Biochemist: Which surface of this Enterococcus cupin does the minibinder cover?

Target: MNKRKPKIVKQNEALSLKKENGTEVDYFLFDKFEVHTNIIPAGCVQDWHSHQAIEEIIVVNEGTLLLEWFENTIVKENVGIGEIIRMNNSIHRLSNQGSLDAKCLIFRFVSPADSQSDIIKNDKKVYSDEEVQGFLSK

Starting binder: MSLKDFKVAEARIRFRDEEDPDNLYEVTFTRRLSPKDGKLYPVVRIEDNGEVLAVAIFPTIDEALEYGADAAAKEFPGARARFKELYDYLASQ

The predicted pose of the binder on its target:
């Protein structure tokens, strides 16, 4: 018997917040990382902020978001469907300058100090259909 | 657990009925402006499969959270832990 199984978390099991700026967030909390879904209404301008210790990865699922961040000046970039943002602890804000809701998926986690690339690339074990059927007879 | 301000427009926590997974027990926290003093007070709305079971106003978010947690815990054994998570996120806003 395999003790490891996937966990399916439905959206109706999330904690939901609607922020003062109108952003709606569903939170999916796990021990080592968080996943959020955001609905950012048209005209919403989020606060400037940065994260001190975490990685934050954002995938735009619907609409377009304006990303602003500070280097020596304020830099702006539109981010559209399927594009990915790594915030990299920048001082930034997101806004929805469009006329429709924007939706994004957010991953938050504490990054290991060392690169995990070799582990990620080599961690896959593949089983044939015949091998899996063989587990049933044992 | 004590919060000085309720800084979100709405917070919701949902519990799925194990006997009928399409039915949701939902606790919603909003704010209502009091005409008497001009201050915002937390309001708790409890729904079971869309039927409103309760609407109550509290002086503080701590009391509202306790009311919601007590109500949900009668039906859902893990409710208090989930309300602790909600409190943590409200406190971070």
């Amino acid at each position: 018997m395999n003790k490891r199984k996937p966990k399916i978390v439905k959206q109706n099991e999330a904690l939901s917040l609607k922020k003062e700026n109108g952003t709606e967030v569903d939170y999916f909390l796990f021990d080592k990382f968080e996943v959020h879904t955001n609905i950012i209404p048209a005209g919403c301008v989020q606060d400037w902020h940065s994260h001190q210790a975490i990685e934050e990865i954002i995938v735009v699922n619907e609409g377009t978001l304006l990303l602003e961040w500070f280097e020596n000046t304020i830099v702006k970039e539109n981010v559209g469907i399927g594009e990915i943002i790594r915030m990299n602890n920048s001082i930034h804000r997101l806004s929805n300058q469009g006329s429709l809701d924007a939706k994004c998926l957010i991953f938050r986690f504490v990054s290991p100090a060392d690169s995990q690339s070799d582990i990620i690339k080599n961690d896959k074990k593949v089983y044939s259909d015949e091998e899996v059927q063989g587990f049933l007879s044992k | 657990m004590s919060l000085k301000d309720f800084k979100v427009a709405e917070a919701r926590i949902r519990f799925r009925d194990e006997e009928d997974p399409d039915n949701l027990y939902e606790v919603t926290f909003t704010r209502r402006l009091s005409p008497k003093d001009g201050k915002l007070y937390p309001v708790v709305r409890i729904e079971d499969n869309g039927e409103v079971l309760a609407v109550a106003i509290f002086p503080t978010i701590d009391e509202a959270l306790e009311y919601g947690a007590d109500a949900a815990a009668k039906e859902f054994p893990g409710a208090r832990a989930r309300f602790k998570e909600l409190y943590d996120y409200l406190a971070s806003q």

Structural biologist: It covers a strand near the target's N-terminus, the short helix before it and the neighbouring sheet. All structures and binding outcomes here are computed, not measured.

Biochemist: Is the binder mutant P21N+L24S+L86V favourable for binding?

Structural biologist: It is predicted to be unfavourable. Binder Leu24 and Leu86 rest against target Asn12 and Leu15 respectively, while binder Pro21 grazes that asparagine. Smaller replacements for the leucines may weaken packing, but the mutant has no reliable pose.

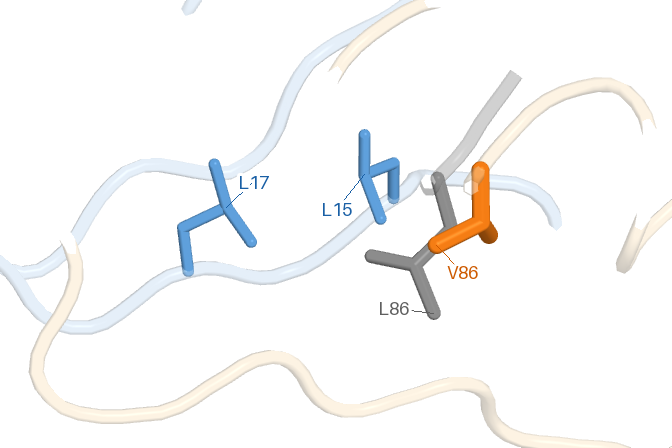
L86V near target Leu15 and Leu17, with the old side chain gray, the new one orange and target residues blue. The close-ups each come from a single predicted structure, whose polar contacts are dashed; a bond that most other predictions lack is treated as absent in the text.

Biochemist: Does V8L+L24Y make the association less stable?

Structural biologist: Yes, in the prediction. Binder Val8 brushes target Lys18, Lys19 and Glu20, and binder Leu24 meets target Asn12. Larger residues might crowd these spots, though their placement is uncertain.

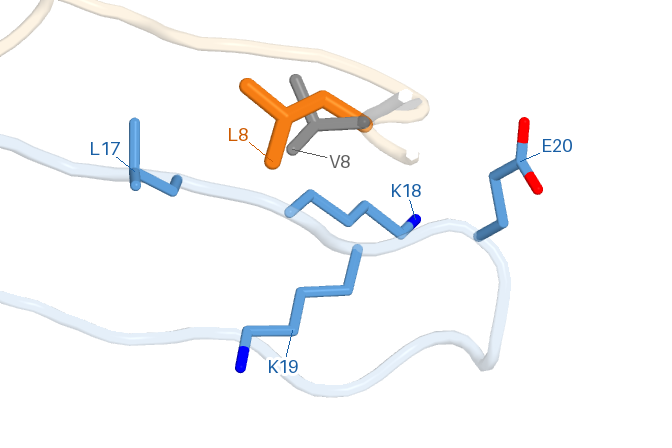
V8L beside target Lys18, Lys19 and Glu20.

Biochemist: Does A11S+R31V hurt or help?

Structural biologist: It is expected to hurt. Valine cannot keep binder Arg31's salt bridge to target Glu20, and serine adds polarity where binder Ala11 skims target Ser16 and Leu17. The new contacts are unresolved.

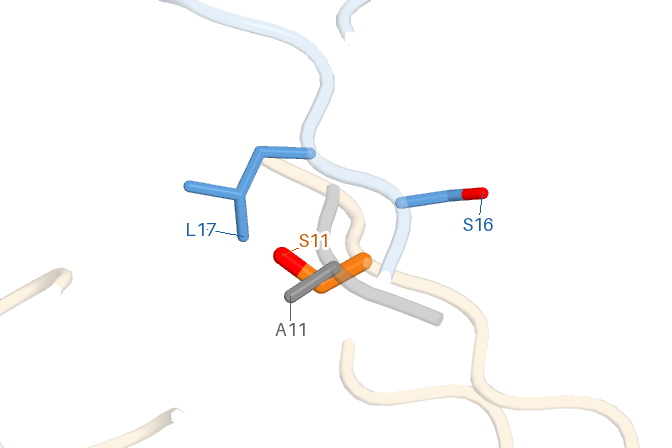
A11S, laid onto the earlier pose, near target Ser16 and Leu17.

Biochemist: Could R82W+Q93I boost binding?

Structural biologist: No, predicted binding falls. Binder Arg82 hydrogen-bonds to target Glu13's backbone, and the binder's terminal Gln93 leans on target Leu17. Tryptophan lacks arginine's flexible reach, but without a dependable pose that explanation is tentative.

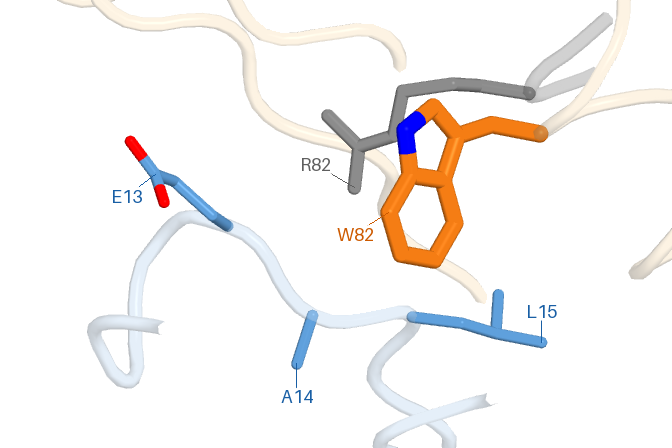
R82W near target Glu13, Ala14 and Leu15.

Biochemist: Is E10R+R14E+R31K a gain or a loss?

Structural biologist: A predicted loss. Binder Glu10 pairs backbones with target Lys18, binder Arg14 contacts target Asn12, and binder Arg31 bridges to target Glu20. Arginine beside that lysine might be repelled, though the mutant cannot be placed confidently.

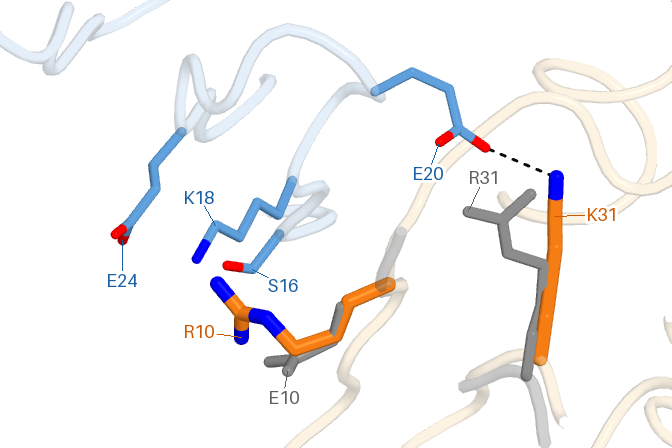
E10R+R31K with target Ser16, Lys18, Glu20 and Glu24.

Biochemist: Is E10D+L24V favourable or unfavourable?

Structural biologist: Unfavourable, as modelled. Aspartate suits strands less than glutamate, possibly disturbing the pairing with target Lys18, and valine may fall short of target Asn12. No trustworthy pose confirms either idea.

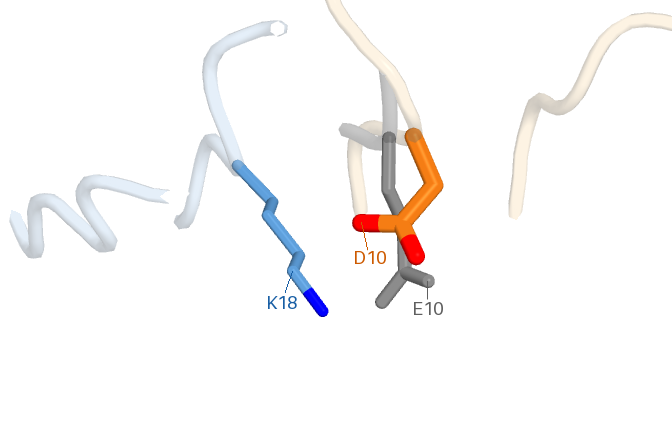
E10D beside target Lys18.

Biochemist: Does A11Y+R16H+Q93Y destabilise the complex?

Structural biologist: Yes, computed stability drops. Histidine probably sacrifices binder Arg16's salt bridge to target Glu13, while both tyrosines add bulk near target Leu17. Where they settle is unclear.

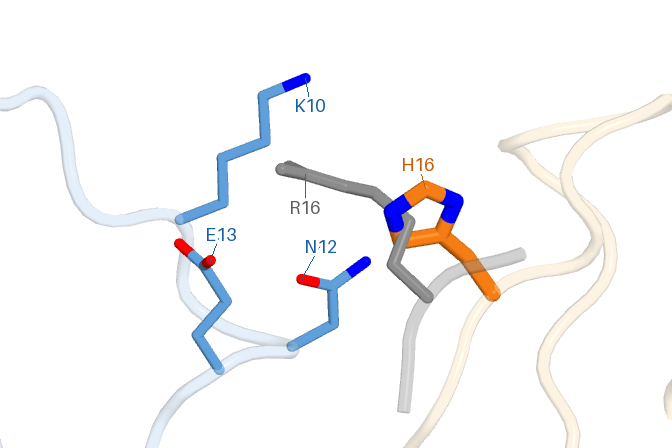
R16H near target Lys10, Asn12 and Glu13.

Biochemist: Does R12F+R31I+E85D help or hurt?

Structural biologist: It hurts predicted binding. Binder Arg12 pairs with target Ser16, and binder Glu85 lies against target Leu29. The new arrangement is uncertain, but isoleucine cannot replace binder Arg31's salt bridge to target Glu20.

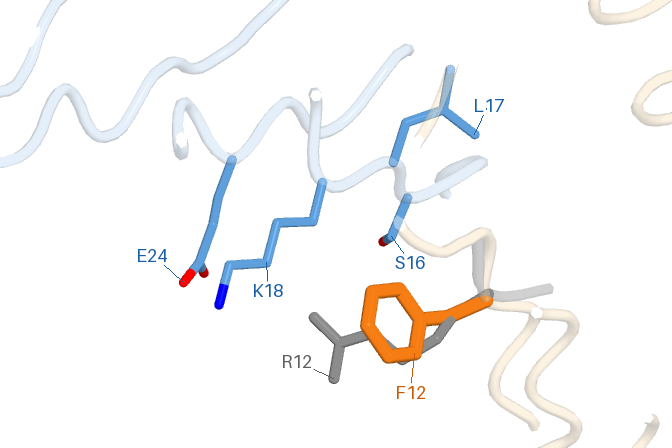
R12F near target Ser16, Leu17 and Lys18.

Biochemist: Could E10L+L86F strengthen binding?

Structural biologist: No, weaker binding is expected. Leucine removes a negative charge beside target Lys18, and phenylalanine may overfill binder Leu86's place against target Leu15. Both are guesses, lacking a reliable structure.

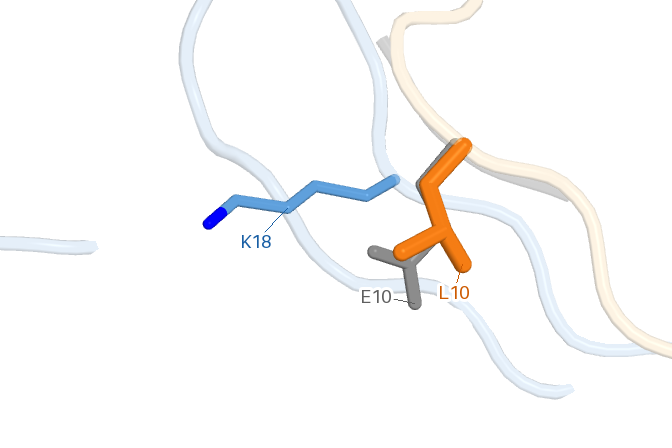
E10L beside target Lys18.

Biochemist: Is K7E+L24F+Y89R a gain or a loss?

Structural biologist: Seemingly a wash in the prediction, so the start remains the best design so far. On the binder's second helix, Tyr89 contacts target Tyr27 and Leu29 and hydrogen-bonds to target Glu34. Arginine makes that bond a salt bridge and rests on target Leu15 and Tyr27. However, binder residue 24 loses its hold on target Asn12, perhaps offsetting a benefit. Binder residue 7 stays peripheral.

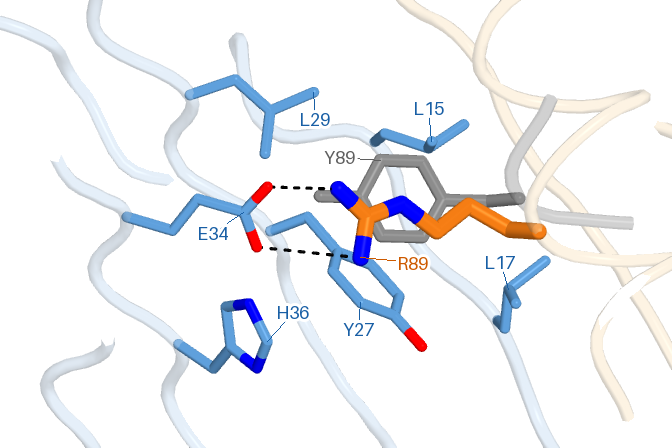
Y89R among target Leu15, Tyr27, Leu29 and Glu34.

Biochemist: Is A9Q+Y89K favourable for binding?

Structural biologist: Strongly favourable, by prediction, and it becomes the best design so far. Binder Gln9 keeps alanine's backbone pairing with target Lys18, now lies against that residue, and hydrogen-bonds to the backbone of target Lys19 and Glu20. Binder Lys89 retains packing against target Tyr27 and Leu29 while forming a salt bridge with target Glu34. Its hydrocarbon stem and charged tip plausibly suit this mixed patch. Binder Val8 and Leu90 also gain contact with target Lys19 and Leu17 respectively. Neither mutation can take sole credit.

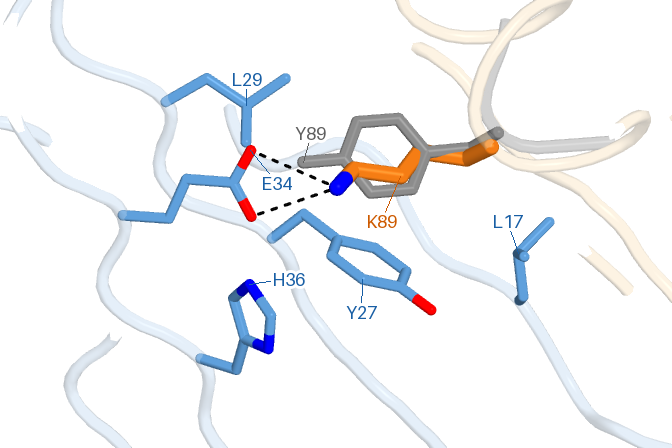
Y89K among target Tyr27, Leu29 and Glu34.

Biochemist: On that background, does R12Y+R16D make the association less stable?

Structural biologist: Yes, modelled stability declines. Binder Tyr12 preserves backbone pairing with target Ser16 and adds packing there, but binder Asp16 loses the salt bridge to target Glu13 and scarcely reaches target Asn12. Binder Arg14's bond to that asparagine's backbone also disappears, as does binder Leu86's contact with target Leu15. These losses may outweigh the additions.

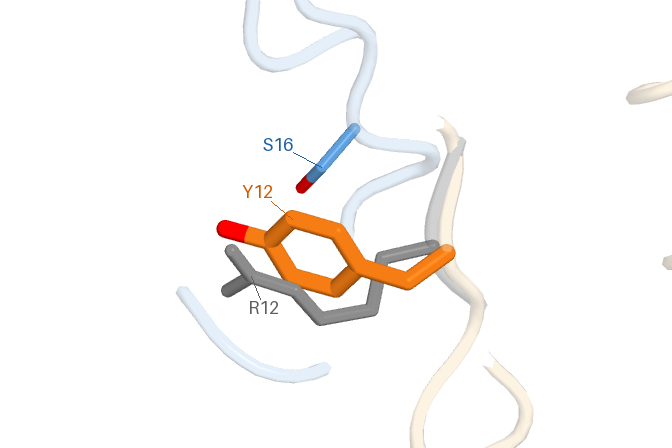
R12Y beside target Ser16.

Biochemist: Does R14K+K89F hurt or help?

Structural biologist: It is predicted to hurt badly. Binder Phe89 spreads over target Leu15, Leu17, Tyr27 and Leu29 but forfeits the salt bridge to target Glu34. Binder Lys14 still bonds to target Ser16 but loses arginine's bond to target Asn12's backbone, and binder Arg16 releases target Glu13. Extra hydrophobic contact apparently cannot repay these polar losses.

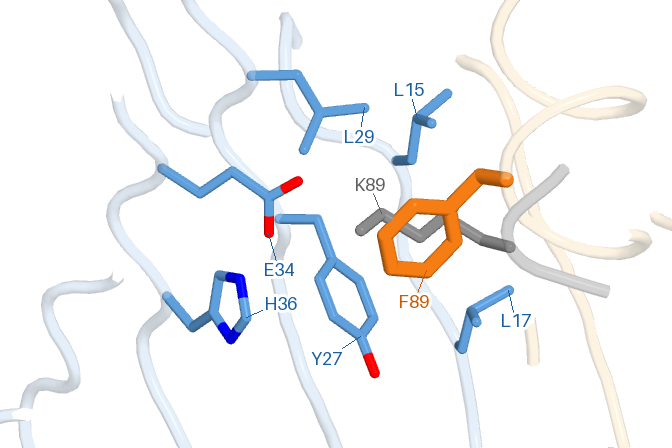
K89F among target Leu15, Leu17, Tyr27, Leu29 and Glu34.

Biochemist: Could R16E+D20N+E85D boost binding?

Structural biologist: Yes, predicted binding improves, making this the best design so far. Binder Glu16 trades arginine's salt bridge with target Glu13 for one with target Lys10, and both touches and hydrogen-bonds to target Asn12, despite the like charge of target Glu13 nearby. Glutamate's extra length may explain why it makes contacts that aspartate misses. Binder residue 20 still has no steady contact, and binder Asp85 stays against target Leu29. The contacts point to position 16, but no mutant isolates it.

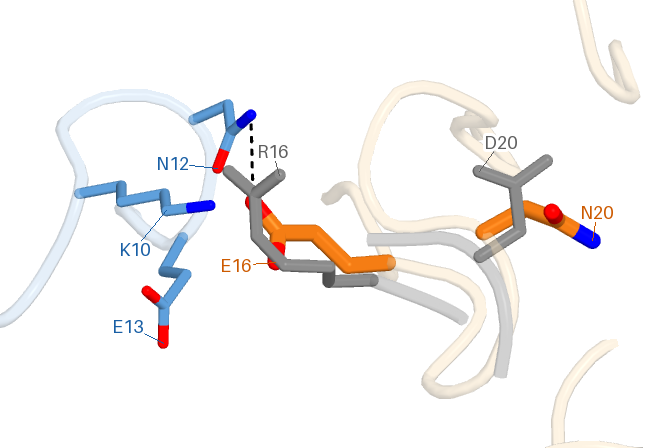
R16E+D20N with target Lys10, Asn12 and Glu13.

Biochemist: From there, is R31N+K89Y a gain or a loss?

Structural biologist: A computed loss. Binder Asn31 lets go of target Glu20, and binder Tyr89 offers target Glu34 a hydrogen bond instead of a salt bridge. Broader tyrosine packing and a new bridge from binder Lys4 to target Glu20 seem insufficient compensation.

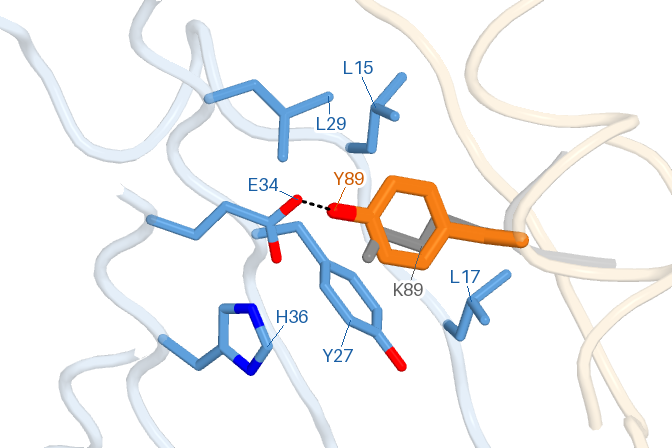
K89Y near target Tyr27, Leu29 and Glu34.

Biochemist: Is Q9G+K89Y favourable or unfavourable?

Structural biologist: Strongly unfavourable, as modelled. Binder Gly9 keeps only the backbone pairing with target Lys18, losing glutamine's packing and its bonds to target Lys19 and Glu20. Tyrosine again gives up the salt bridge to target Glu34. Since the previous mutant shares K89Y, the larger drop suggests Q9G costs more than R31N, perhaps partly because glycine loosens the strand.

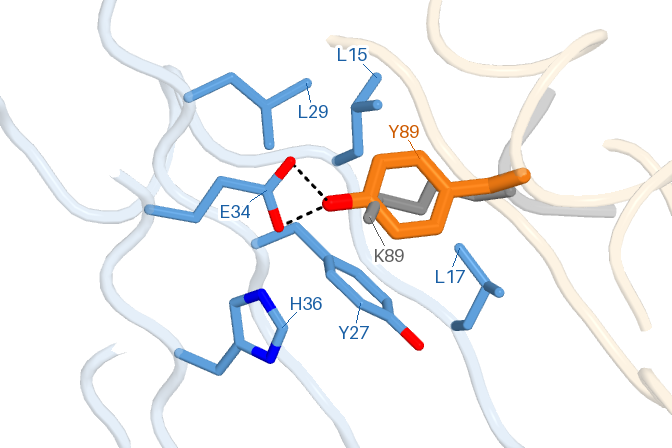
K89Y near target Leu15, Tyr27, Leu29 and Glu34.

Biochemist: Which design is best overall?

Structural biologist: The one carrying A9Q+R16E+D20N+E85D+Y89K, predicted to bind far better than the start: MSLKDFKVQEARIRFEDEENPDNLYEVTFTRRLSPKDGKLYPVVRIEDNGEVLAVAIFPTIDEALEYGADAAAKEFPGARARFKDLYDKLASQ

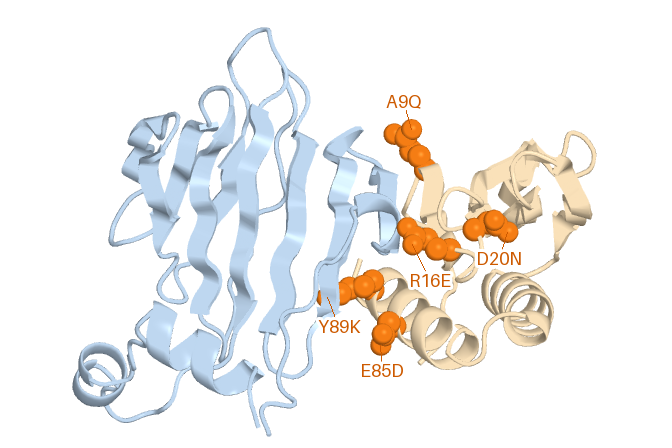
The final complex, with the target pale blue, the binder pale orange and side chains differing from the start as orange spheres.

Biochemist: What does this target want from a binder?

Structural biologist: The predictions favour a strand whose residues 9, 10 and 12 pair with target Lys18 and Ser16, backed by long polar side chains. Binder Gln9 reaches the target backbone at Lys19 and Glu20, binder Arg14 and Glu16 engage the region around target Asn12, and binder Arg31 meets target Glu20. On the binder's helix, they favour Leu86 against target Leu15, and Lys89 spanning target Tyr27 and Glu34.

They argue against binder glycine at 9, aspartate at 16, uncharged residues at 31 and aromatic replacements for Lys89. Because the mutations come in combinations, each preference remains an inference.